Side-chain chemistry of a nanobody against a streptococcal cytidylyltransferase

A surface that mixes exposed hydrocarbon, charged side chains and loop backbone asks a binder to cover its nonpolar patches without stranding the polar groups beside them. The site considered here, on an acylneuraminate cytidylyltransferase family protein from Streptococcus, is such a surface. None of the nanobodies described has been made or assayed, and their structures and binding effects are all predictions.

The target sequence is: MRVAIIPMRSGSKGVPHKNIRMIGGKPLACYTIDLALECQLFDEIVISTDSENYISLLTSYYRDKLLYVKRPIDLATDTSTMVETILHVFSERRYSLDTNFIAFQVTSPLRSVSFIRDFSNSWSDKYDACITVKPFDRNLSLVAPLLQNGLFHLPKLDNTKTNRQSQGMIYYPDGSMWMSTVGKFMKNQSFYTSTTFGYLSPEWSRYDVDTELDLFIVEQLMRRANESNRDRYSTNEQESNEIG

The starting nanobody is: QVQLQESGGGLVQAGGSLRLSCTTSGFIESIRSVSWFRQAPGEEREFVGAIFLRIGTTYYADSVKGRFTISRDNAKNTFYLQMNSLKTEDTAVYYCAARIIRRIPKSMDAADAYWGQGTQVTVSS

Numbering is sequential along each chain and follows no antibody scheme. Initially, the nanobody's CDR1 meets target Glu84 and Gln189, CDR2 lies against the helix bearing Leu87 and His88, and CDR3 reaches Thr81, Tyr192 and Asp210. Each round alters the reference, meaning the best design so far, and is judged against it.

The first round makes the changes Ser33→Thr/Ser107→Gly, and predicted binding is about the same. Thr33 preserves the hydrogen bond to target Gln189 and adds packing against it. Gly107, having no hydroxyl, gives up a hydrogen bond to target Tyr192, which suggests that this bond is dispensable or its loss is offset. The starting design remains the reference.

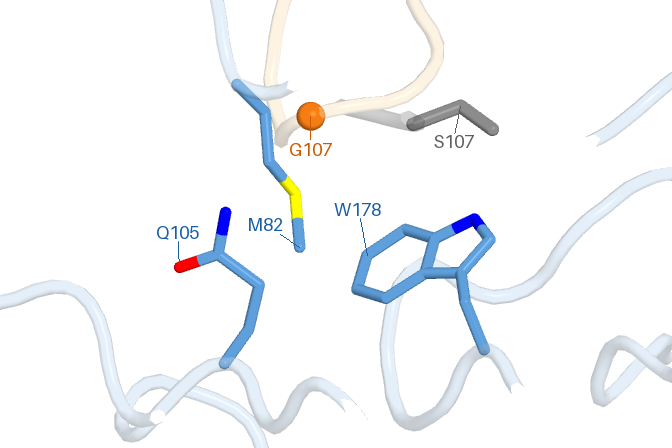
Ser107→Gly near target Met82, Gln105 and Trp178, with the old binder laid onto the new pose, the old side chain gray, the new orange and target residues blue. These views use one predicted model apiece and draw its polar contacts as dashes; the text follows the consensus of the predictions, so the two can differ.

With Arg32→Lys/Phe52→Ile, in round two, the nanobody is predicted to bind much worse. Arg32 forms a salt bridge with target Glu84, whereas lysine only grazes it, perhaps for want of arginine's reach and broad guanidinium group. Ile52 keeps target Leu87 and meets Glu84, but loses the ring's contacts with Met186 and Gln189. The pair is discarded.

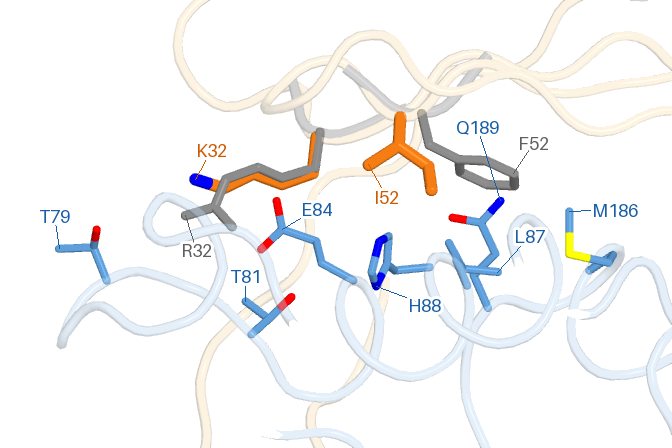
Phe52→Ile and Arg32→Lys with target Glu84, Leu87, Met186 and Gln189.

Round three tries Phe52→Ile/Ile104→Leu, which is predicted to bind better. Ile52 rests on target Leu87 alone, while binder Tyr59 gains hydrogen bonds to target Gln189 and the Met186 backbone, possibly using room vacated by the ring. Position 104 goes from brushing target Tyr192 to having no stable partner. Both changes enter the reference, and since Ile52 is shared with round two, Lys32 looks the likelier cause of that loss.

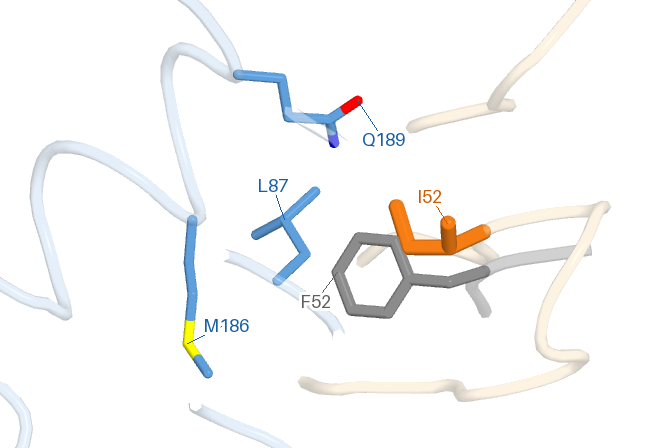
Phe52→Ile beside target Leu87, Met186 and Gln189.

In round four, Ser35→Thr/Asp109→Asn makes predicted binding far worse. Thr35 still hydrogen-bonds to target Gln189. Asp109, however, lies against target Thr81 and bonds to the Met82 backbone, and asparagine does neither. A carboxylate is a stronger acceptor for backbone NH groups than a neutral amide, so the lost charge is a plausible cause.

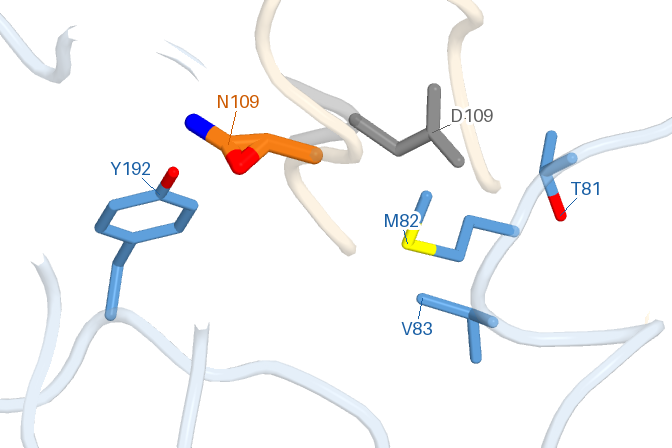
Asp109→Asn with target Thr81, Met82, Val83 and Tyr192.

The fifth round, Arg32→Lys/Met108→Ile, is also predicted to bind much worse. Ile108 retains target Pro173 and adds Gly175 and Tyr192. Lys32 forfeits both the salt bridge to target Glu84 and a hydrogen bond to the Thr79 backbone, a loss that the extra packing apparently cannot repay.

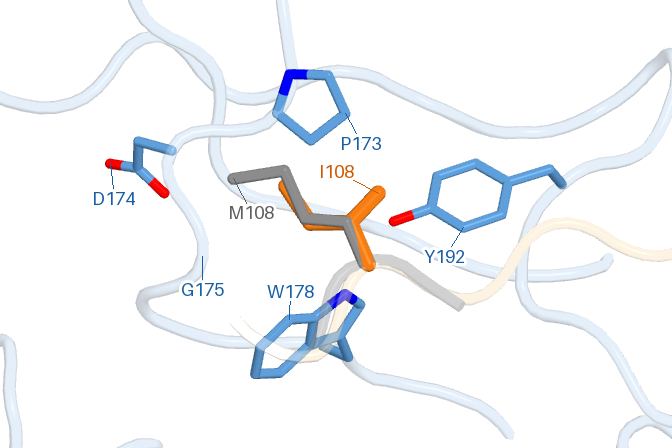
Met108→Ile among target Pro173, Gly175, Trp178 and Tyr192.

Round six combines Ser33→Ala/Ile52→Gly/Ile55→Gln/Tyr59→Gln, and the prediction is for far worse binding. The complex cannot be modelled reliably, so only the old contacts are known. Ser33 bonds to target Gln189, and the other three residues cover target Leu75, Leu87, His88 and Met186. Glycine and glutamine probably offer this largely nonpolar patch too little hydrocarbon.

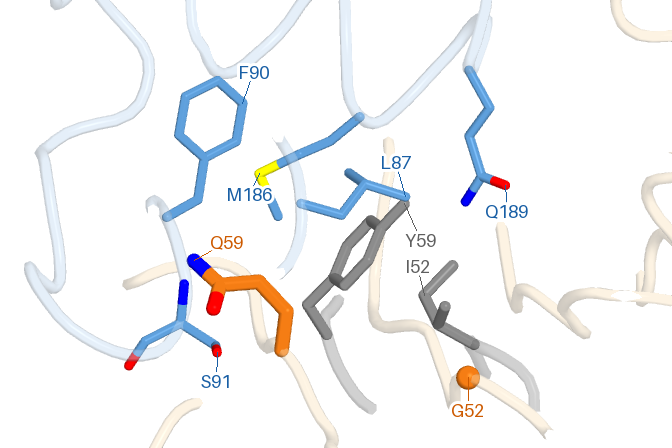
Tyr59→Gln and Ile52→Gly with target Leu87, Phe90, Met186 and Gln189.

Ser35→Thr/Ile55→Gln/Tyr59→Val/Ser107→His, in round seven, gives a design predicted to bind much worse, again without a dependable placement. Valine cannot supply the hydrogen bonds of Tyr59, and glutamine puts an amide where Ile55 meets target Leu75 and His88. Histidine also adds bulk where Ser107 adjoins target Met82. Any of these could contribute.

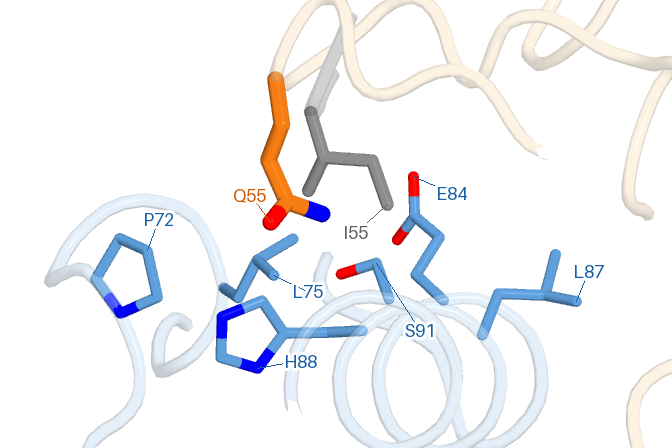
Ile55→Gln near target Pro72, Leu75, Leu87 and His88.

Round eight introduces Ile55→Val/Arg103→Pro, with far worse predicted binding. The shorter Val55 keeps target His88 but loses Leu75. Pro103 removes a positive charge near target Arg9 and trades a hydrogen bond to the Ser80 backbone for packing on Thr79 and Thr81. Binder Tyr59 also loses its bonds to target Met186 and Gln189, so the cost may be spread across the interface.

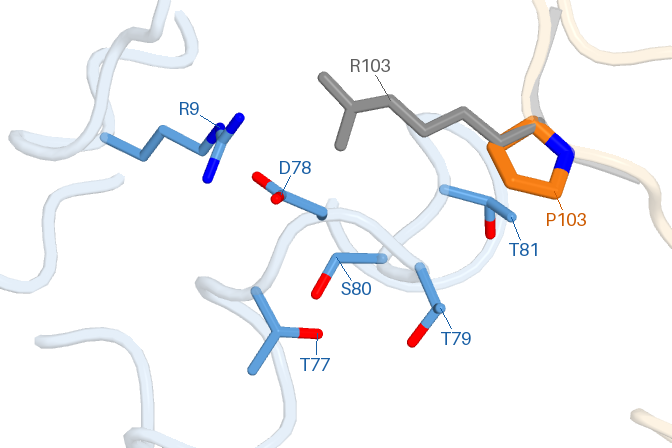
Arg103→Pro with target Arg9, Thr79, Ser80 and Thr81.

After Arg32→His/Ser33→Asn/Ile52→Tyr/Ile55→Val in round nine, the nanobody is predicted to bind much worse. Asn33 and Val55 keep their predecessors' partners, and Tyr52 extends from target Leu87 to Ser91 and Met186. His32, short and mostly neutral, touches target Glu84 without a salt bridge, and binder Arg54 loses its hydrogen bonds to target Thr79. These polar losses may outweigh the wider packing.

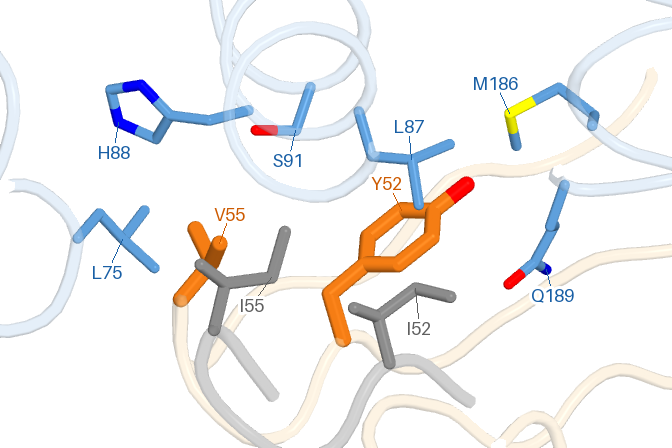
Ile55→Val and Ile52→Tyr against target Leu75, Leu87, His88, Ser91 and Met186.

Round ten makes Ser33→Arg/Arg54→Lys, and predicted binding is far worse. No trustworthy arrangement of the complex emerges. Arginine may be too large for the place where Ser33 meets target Gln189, and lysine may fail to reproduce the network of Arg54, which includes hydrogen bonds to target Thr79 and a salt bridge with Glu84.

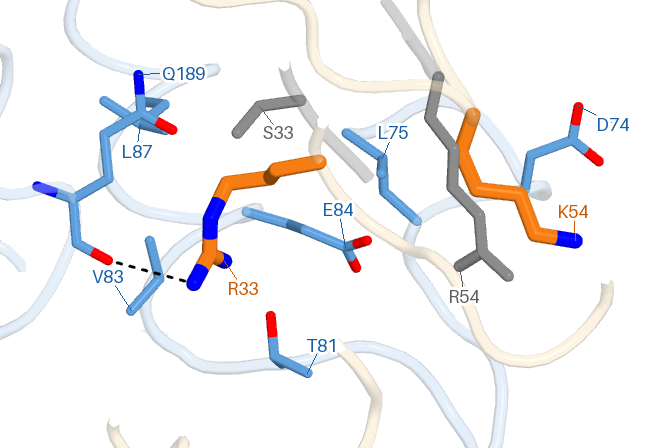
Arg54→Lys and Ser33→Arg with target Leu75, Glu84 and Gln189.

For Arg32→Lys/Ile55→Val, the eleventh round, much worse binding is predicted. Val55 stays on target Leu75 and exchanges His88 for Pro72. Lys32 once more barely reaches target Thr79 and Glu84, strengthening the inference that positive charge alone is insufficient here.

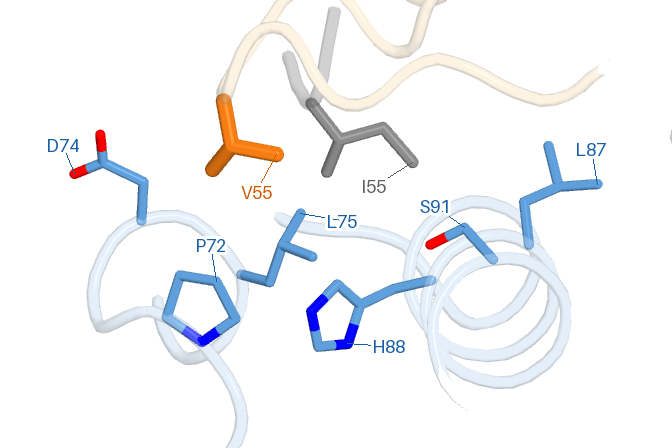
Ile55→Val beside target Pro72, Leu75 and His88.

Round twelve, Arg32→His/Ser107→Leu, is predicted to bind far worse. His32 turns to target Thr81 and Val83, abandoning Glu84, and binder Arg54 again lets go of target Thr79. Leu107 loses serine's contact with target Met82 and only skims Gln105 and Trp178, so its bulk seems to buy little. The reference is still the design from round three.

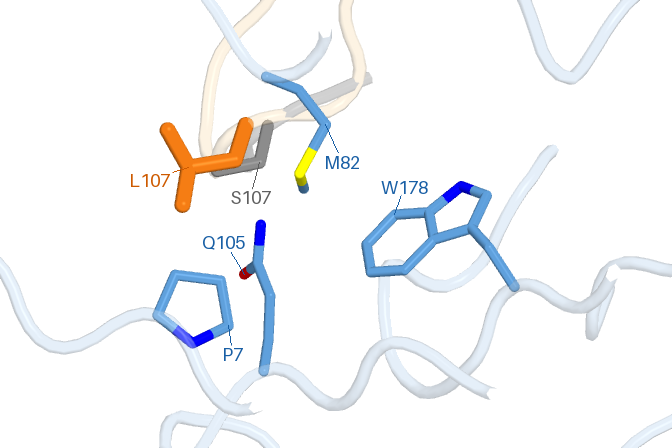
Ser107→Leu near target Pro7, Met82, Gln105 and Trp178.

Round thirteen combines Thr57→Ser/Arg103→Pro/Ser107→Gly/Met108→Ile, and the design is predicted to bind better. Pro103 settles against target Thr79 and Thr81, removing the like charge near Arg9, while Ile108 adds target Tyr192 to its contact with Pro173. Ser57 and Gly107 loosen their contacts with target Ser91 and Met82, respectively. Pro103 and Ile108 have each appeared in a losing pair, so context evidently matters, and a flexible Gly107 might help the loop accommodate them. All four changes are carried forward, though none can be credited alone.

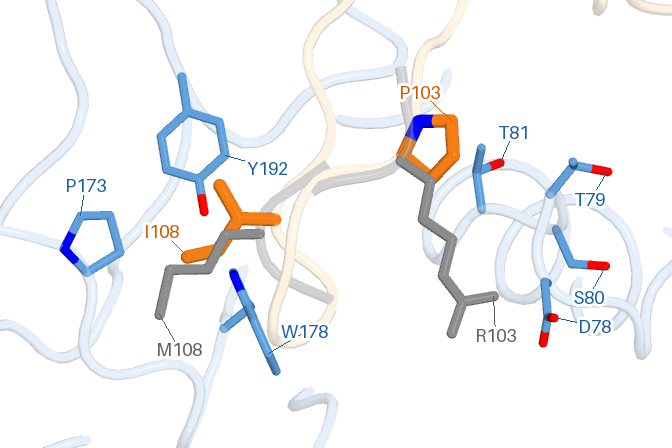
Arg103→Pro and Met108→Ile with target Thr79, Thr81, Pro173 and Tyr192.

In round fourteen, Arg99→Leu/Ile108→Tyr leads to much worse predicted binding. Leu99 still touches target Gln189 but cannot donate arginine's hydrogen bonds to the backbone of Lys187 and Asn188. Tyr108 keeps target Pro173 and loses Tyr192, perhaps because its ring fits less well than a compact branched chain. Neither change is kept.

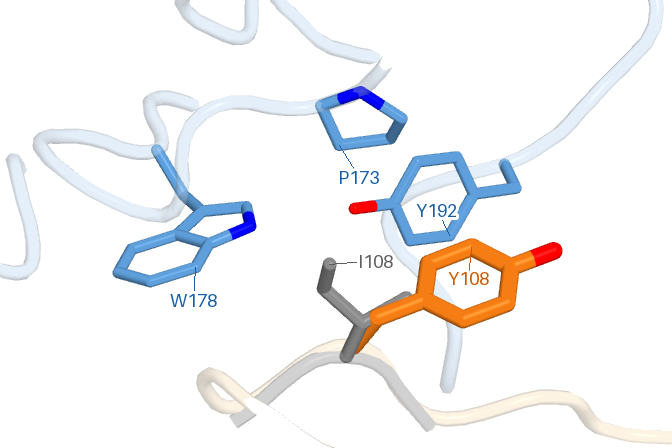
Ile108→Tyr among target Pro173, Trp178 and Tyr192.

With Ile55→Val/Ala111→Val, in round fifteen, the nanobody is predicted to bind better. Val111 lies against target Ser190, which alanine scarcely reaches, and Val55 holds target Pro72 and Leu75 while releasing His88. The added packing at position 111 is a reasonable explanation, although it is not tested separately. Both changes join the reference.

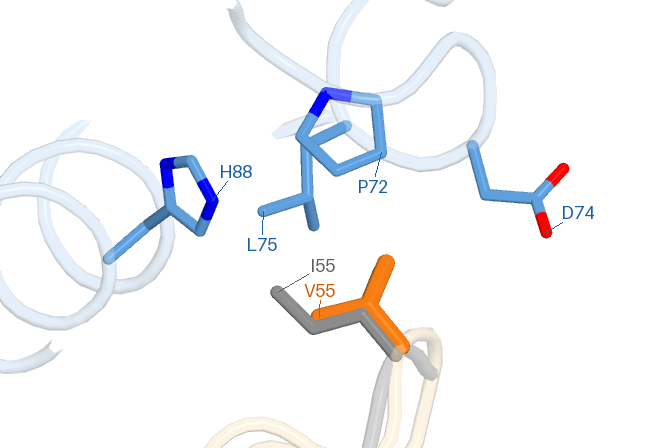
Ile55→Val with target Pro72, Asp74, Leu75 and His88.

This design is the best overall and is predicted to bind far better than the start. It carries Phe52→Ile/Ile55→Val/Thr57→Ser/Arg103→Pro/Ile104→Leu/Ser107→Gly/Met108→Ile/Ala111→Val. These include both changes rejected in round eight, a reversal that the contacts do not fully explain.

Its sequence is: QVQLQESGGGLVQAGGSLRLSCTTSGFIESIRSVSWFRQAPGEEREFVGAIILRVGSTYYADSVKGRFTISRDNAKNTFYLQMNSLKTEDTAVYYCAARIIRPLPKGIDAVDAYWGQGTQVTVSS

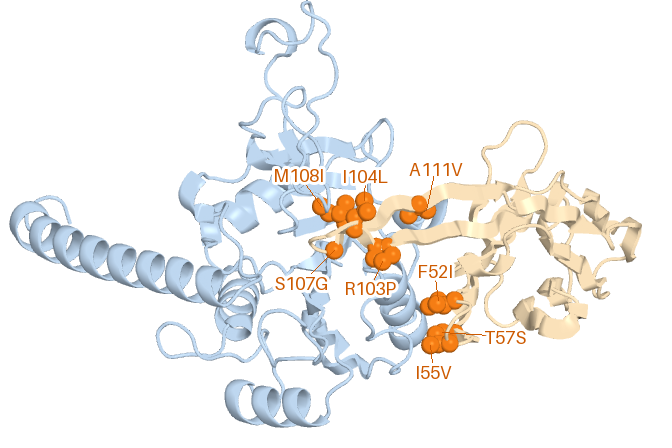
The final complex, with the target pale blue, the binder pale orange and side chains that differ from the start as orange spheres.

The predictions favor a binder that preserves its polar anchors. Arg32 pairs with target Glu84, and every design that replaces it fares much worse, although always alongside other changes. On thinner evidence, the target also wants aspartate at binder position 109 for its Met82 and Val83 backbone, arginine at 99 for its Lys187 and Asn188 backbone, and arginine at 54 for Thr79. Small hydrogen-bonding residues at 33 and 35 suit target Gln189.

Around these anchors, the predictions favor compact nonpolar side chains: isoleucine at 52 on target Leu87, valine or isoleucine at 55 on Leu75, isoleucine at 108 on Pro173 and Tyr192, and valine at 111 on Ser190. Binder Tyr59 covers the broad patch around target Phe90 and Met186, and proline at 103 is favored in company with Gly107 and Ile108. They disfavor stripping hydrocarbon from CDR2, and they caution against seemingly conservative swaps, such as arginine to lysine or aspartate to asparagine, where the original group holds a salt bridge or a bond to the target's backbone.